# Substitutions in a minibinder against TusE

The target is the sulfurtransferase TusE from Buchnera aphidicola subsp. Baizongia pistaciae.

Target sequence: MNYIPDWNEELAKKIAKSEFINMTPDHWEIIYIIRNFYLNFNLAPSIRILIKTLEKMKYNKKKCSSRYLLKLFPKNPIKQASKIAGVPKTNDCI

Starting binder: SEKEEDEIVEEFSEEMKGLSPEELYRLAKSLAPIYKRISKEKGKSKAIKRIIRRLIDAALSKLLDKEQ

Computed backbone of the complex, before any changes:
């Protein structure tokens, strides 16, 4: 999927529905981190950088793990979240 | 080999310790397009792709450690 310049939350919800994901505030937080990262680097973040970004926000430490991210995005956190965020995935070996 | 990749990444990571947050940001921004080009090129070694992504991650990790 290419970058979507006219992205909005309604489109993101439609994509999330196709992934069988009901968006929550925790989902939206991840989506906006990925979109901001992409705007800065023209890449999706690795899961390690995503987790570290969450940690620096001084958010609930239980919500900064790969286990928690799999609860939000059960198939593949970076792939599913990037799709919902409307940014191209990268061919990472993660 | 993984051992050679680890040694390369560690050598560059050590050099990163002296960089300011702005320098770390610029390093990550300069490596990102190289990573994307290599990721799309036929016949490129997966090892080189992994090294560059790890360098991007190392720079950003150090940057995040220096921010509030």
């Amino acid at each position: 999927m290419n970058y979507i310049p006219d992205w909005n939350e309604e489109l993101a919800k439609k994509i999330a529905k196709s992934e069988f994901i009901n968006m929550t505030p925790d989902h939206w937080e991840i989506i906006y981190i990925i979109r901001n990262f992409y705007l800065n680097f023209n890449l999706a973040p690795s899961i390690r950088i995503l987790i570290k970004t969450l940690e620096k926000m001084k958010y609930n430490k239980k919500k900064c793990s790969s286990r928690y991210l799999l609860k939000l995005f059960p198939k593949n956190p970076i792939k599913q979240a990037s799709k919902i965020a409307g940014v191209p995935k990268t061919n990472d070996c993660i | 080999s993984e051992k050679e990749e680890d040694e390369i990444v560690e050598e560059f990571s050590e050099e990163m310790k002296g960089l300011s947050p702005e320098e770390l940001y610029r390093l990550a921004k300069s490596l990102a397009p190289i990573y994307k080009r290599i990721s799309k090129e036929k016949g490129k070694s997966k090892a080189i792709k992994r090294i560059i992504r790890r360098l991007i991650d190392a720079a950003l990790s150090k940057l995040l450690d220096k921010e509030q």

All structures and binding outcomes here are computed predictions, not measurements.

## Tyr25 to Phe, Arg37 to Ala, Ser61 to Ala

Q: In binder helix 2, Tyr25 rests on target Phe41 and Arg37 has no stable contact. In helix 3, Ser61 hydrogen-bonds to target Lys52. With Phe25, Ala37 and Ala61, is the mutant a poorer binder than the starting design?

A: No, it is predicted to bind better and becomes the incumbent, the best design so far. Phe25 keeps the contact with target Phe41, Ala61 lies against target Lys52, and binder Lys40 reaches target Asn91. Shedding two hydroxyls may suit nonpolar packing, but no single substitution can be credited.

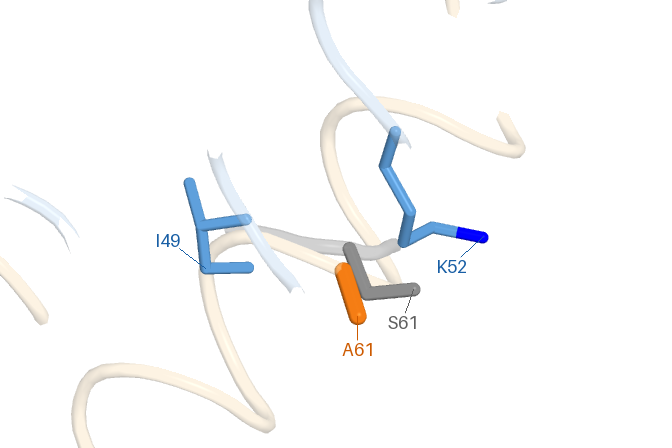
Ser61 to Ala, with the old side chain gray, the new one orange, and target Ile49 and Lys52 blue. In every panel, a dashed line is a polar contact in that particular model; the discussion ignores those that don't recur across predictions.

## Ile48 to Leu

Q: Binder Ile48, in helix 3, has no lasting target contact. Could you say whether Leu is a favourable change?

A: It is predicted to be neutral, so the incumbent stays. Some contacts rearrange elsewhere, but Leu48 also stays clear of the target, probably explaining why this similar side chain matters little.

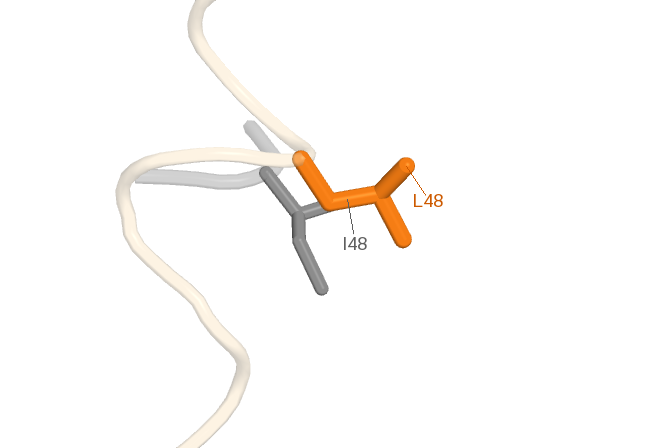
Ile48 to Leu, with no target residue near enough to draw.

## Tyr35 to Arg

Q: Binder Tyr35, in helix 2, touches target Leu43 and hydrogen-bonds to target Asp92. Any binding benefit from Arg?

A: None. It is a predicted liability and is dropped. Arg35 still touches Leu43 and forms a salt bridge with Asp92. However, binder Phe25 leaves target Phe41, and hydrogen bonds to the target backbone at Asn40 and Asn42 disappear. These losses plausibly outweigh the charge pairing.

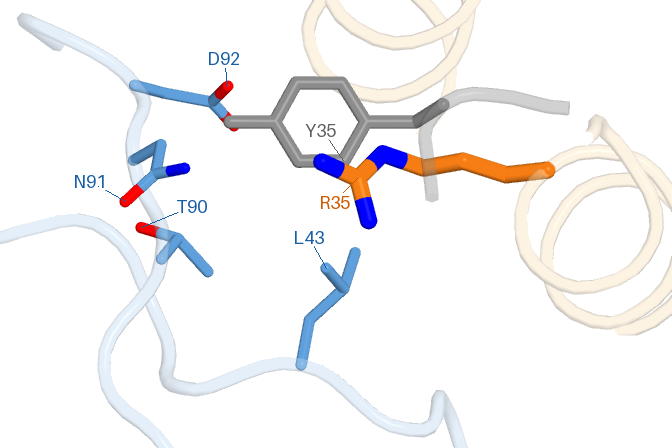
Tyr35 to Arg, with target Leu43, Thr90, Asn91 and Asp92.

## Ser45 to Asn, Lys46 to Ala, Arg54 to Asn, Glu67 to Met

Q: Binder Ser45, Lys46 and Arg54, in helix 3, lack stable target contacts, while loop residue Glu67 makes a backbone hydrogen bond to target Lys56. Following these four substitutions, how does the mutant compare with the incumbent?

A: It is predicted to bind slightly better, and all four carry forward. Asn54 grazes target Ile94, the other three make no persistent contact, and binder Lys40 leaves target Asn91. The contacts do not explain the small gain.

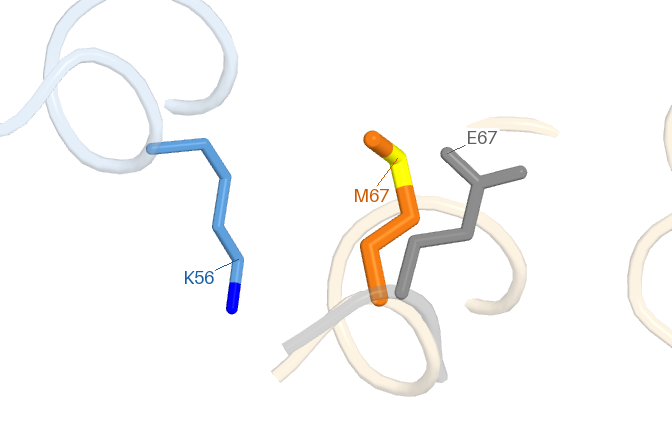
Glu67 to Met, with target Lys56.

## Ala28 to Val, Asp57 to Phe, Ala61 to Asp

Q: In binder helix 2, Ala28 touches target Phe41. In helix 3, Asp57 hydrogen-bonds to target Ser46 and touches target Ile49, while Ala61 meets target Lys52. Is this triple mutant better, worse or the same?

A: Far worse in the prediction, so the incumbent stays. Val28 still meets Phe41, Phe57 spreads across target Phe37, Leu43, Pro45, Ser46 and Thr90, and Asp61 forms salt bridges with target Arg48 and Lys52. But the binder shifts, taking its Phe25 and Lys29 off Phe41. That displacement may be the cost, though the substitution responsible cannot be singled out.

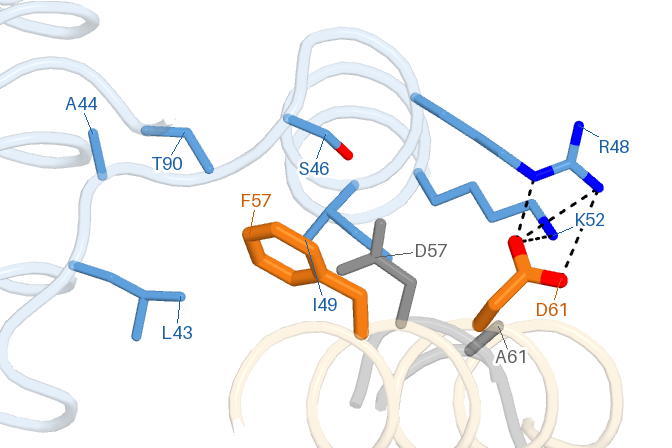
Asp57 to Phe and Ala61 to Asp, with target residues including Leu43, Ser46, Arg48 and Lys52.

## Ala32 to Leu, Lys36 to Asn, Asp65 to Gln

Q: In binder helix 2, Ala32 sits against target Phe41 and Leu43, and Lys36 touches target Asn42 and Leu43, hydrogen-bonding to the Asn42 backbone. In helix 3, Asp65 forms a salt bridge with target Lys52. Are these three substitutions worth making?

A: Probably not. Binding is predicted to fall steeply, with no reliable bound arrangement, and the mutant is dropped. Crowding at position 32, shorter reach at 36 or lost charge at 65 could each contribute.

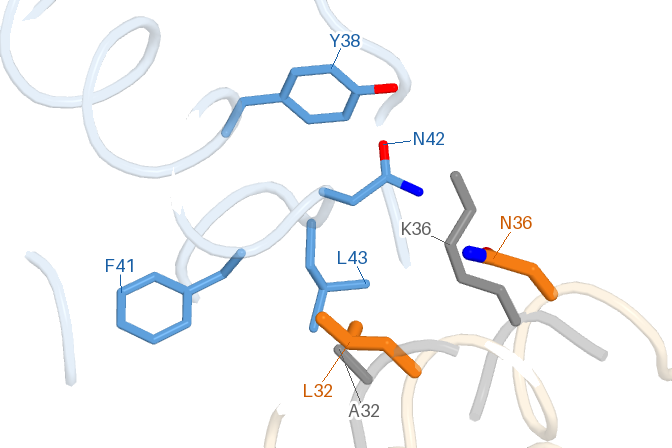
Ala32 to Leu and Lys36 to Asn, with target Tyr38, Phe41, Asn42 and Leu43.

## Lys29 to Asn

Q: Binder Lys29, in helix 2, lies against target Phe41. Is the Asn mutant a poorer binder than the incumbent?

A: Yes, it is predicted to be poorer and is not kept. Asn29 still touches Phe41 and contacts appear elsewhere, so the cause is unclear. Lysine's longer hydrocarbon stretch may cover the ring better.

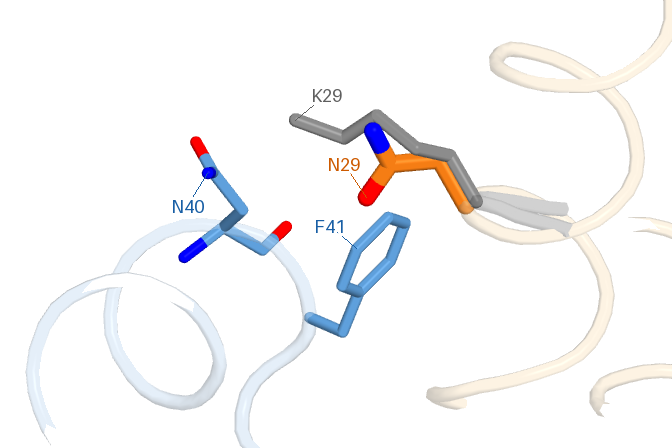
Lys29 to Asn, with target Asn40 and Phe41.

## Ser39 to Val

Q: Binder Ser39, in helix 2, has no consistent partner on the target. Could you say whether Val is favourable?

A: It is predicted to be neither favourable nor harmful, and Ser39 stays. Val39 meets target Asn91, and binder Lys49 hydrogen-bonds to that residue's backbone. Extra contact with this loop apparently adds little here.

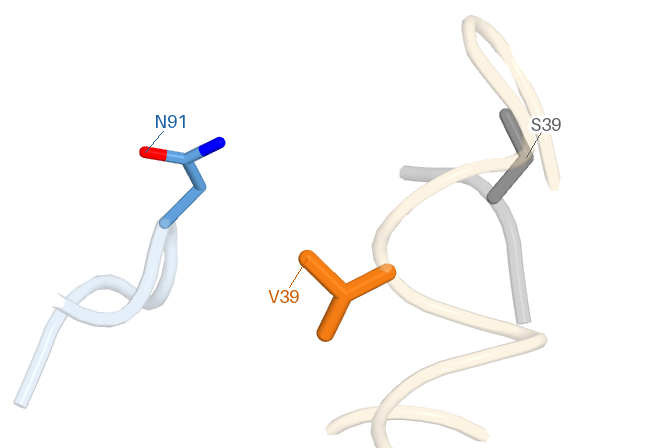
Ser39 to Val beside target Asn91, with the old binder overlaid on the new pose.

## Lys36 to Arg

Q: Binder Lys36 touches target Asn42 and Leu43 and hydrogen-bonds to the Asn42 backbone. Any binding benefit from Arg?

A: No benefit and no harm are predicted, so Lys36 stays. Arg36 touches both residues and bonds to the backbone of target Phe41 instead. In this pose, one hydrogen bond seems to replace the other.

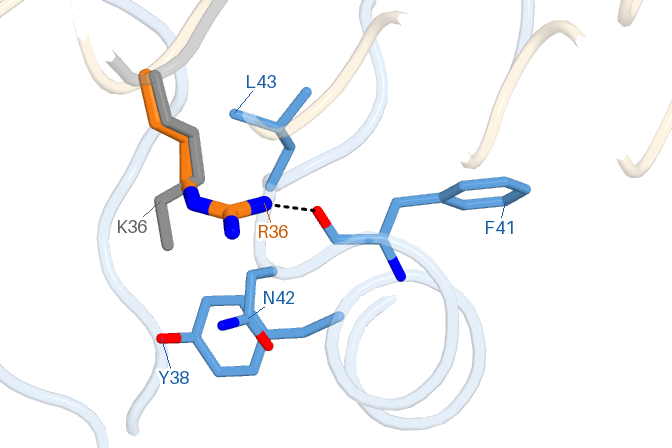
Lys36 to Arg, with target Tyr38, Phe41, Asn42 and Leu43.

## Ala32 to Trp

Q: The methyl group of binder Ala32 nestles against target Phe41 and Leu43. Following substitution with Trp, how does the mutant compare with the incumbent?

A: It is predicted to bind far worse and is discarded. The binder cannot be placed with confidence, probably because the large indole does not fit where helix 2 approaches the target so closely.

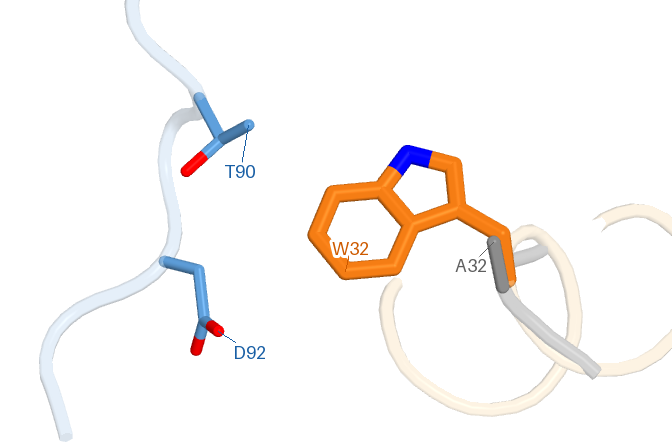
Ala32 to Trp with target Thr90 and Asp92, the old binder overlaid on the new pose.

## Asp57 to Trp

Q: Binder Asp57 hydrogen-bonds to target Ser46 and touches target Ile49. Is the Trp mutant better, worse or the same as the incumbent?

A: Better, by prediction, and it becomes the incumbent. Trp57 covers target Leu43, Pro45, Ser46, Ile49 and Thr90 and hydrogen-bonds to the backbone of target Ala44. The binder shifts: its Arg53 and Ile56 reach Leu43, while its Ala32 gains a backbone hydrogen bond to target Asn42. Binder Lys36 and Arg53 lose their bonds to the Asn42 and Ala44 backbones. Indole probably suits this largely nonpolar patch by combining a broad face with a hydrogen-bond donor.

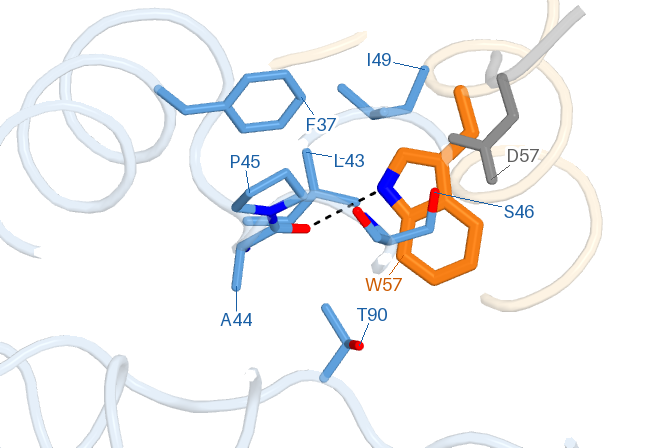
Asp57 to Trp, with target Phe37, Leu43, Ala44, Pro45, Ser46, Ile49 and Thr90.

## Ala32 to Asn

Q: Binder Ala32 now touches target Phe41 and bonds through its backbone to target Asn42. Is Asn worth trying?

A: Probably not. Predicted binding drops sharply, and Ala32 stays. Asn32 keeps Phe41 and hydrogen-bonds to the backbone of target Asn40, but binder Tyr35 and Lys36 lose their packing against target Leu43 and Asn42, respectively. Together with the Leu and Trp mutants, this suggests little room beyond a methyl group.

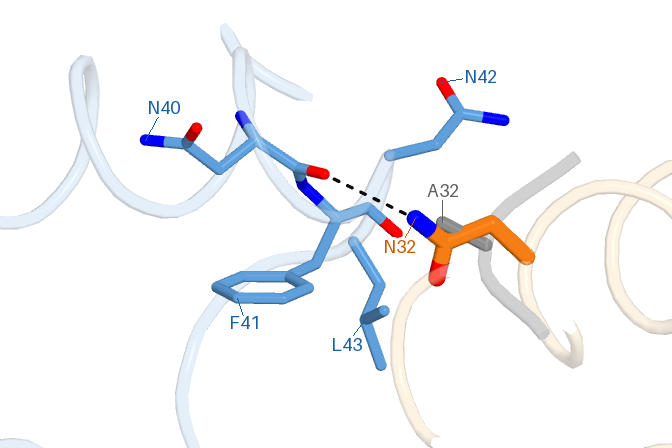
Ala32 to Asn, with target Asn40, Phe41, Asn42 and Leu43.

## Lys36 to Arg, with Trp57 present

Q: Binder Lys36 now touches only target Asn42. Is the Arg mutant a poorer binder than this incumbent?

A: Yes, it is predicted to be poorer and is dropped. Arg36 still meets Asn42, but binder Ala32 loses its bond there and binder Trp57 leaves target Thr90. The shifted pose may have less room for a substitution that was previously neutral.

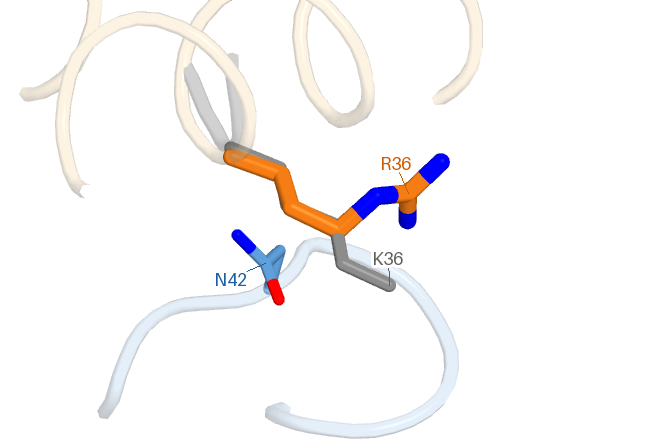
Lys36 to Arg, with target Asn42.

## Asp65 to Trp

Q: Binder Asp65, in helix 3, forms a salt bridge with target Lys52. Could you say whether Trp is favourable?

A: No, it is predicted to be strongly unfavourable, and the incumbent stands. No dependable complex emerges. Losing the charge pair, adding bulk, or both may be responsible.

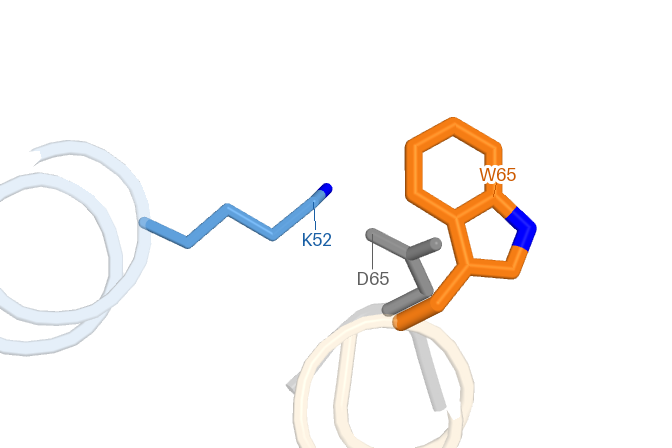
Asp65 to Trp, with target Lys52.

## The resulting design and what TusE wants

The best design combines Tyr25 to Phe, Arg37 to Ala, Ser45 to Asn, Lys46 to Ala, Arg54 to Asn, Asp57 to Trp, Ser61 to Ala and Glu67 to Met. Its interface is confidently modelled, and its predicted binding is far better than at the start.

Final binder: SEKEEDEIVEEFSEEMKGLSPEELFRLAKSLAPIYKAISKEKGKNAAIKRIIRNLIWAALAKLLDKMQ

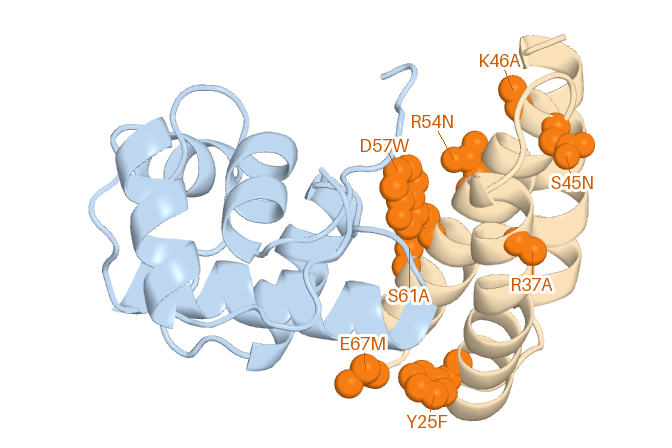
The final complex, with the target pale blue, the binder pale orange and side chains changed from the start as orange spheres.

The predictions favour a binder whose helix 2 surrounds target Phe41 with Phe25, Ala28, a long Lys29 and a small Ala32. Binder Tyr35 and Lys36 cover the adjoining target loop around Asn42.

On helix 3, they favour Trp57, a large aromatic hydrogen-bond donor, against the target loop from Leu43 to Ser46. Binder Ile56, Leu60 and Leu64, never varied, add nonpolar packing, and acidic Asp65 pairs with target Lys52.

They disfavour enlarging binder Ala32, as well as Asn at 29, Arg at 35, Trp at 65 and, once Trp57 is present, Arg at 36. New salt bridges appear to be a poor trade when they come with lost packing around target Phe41.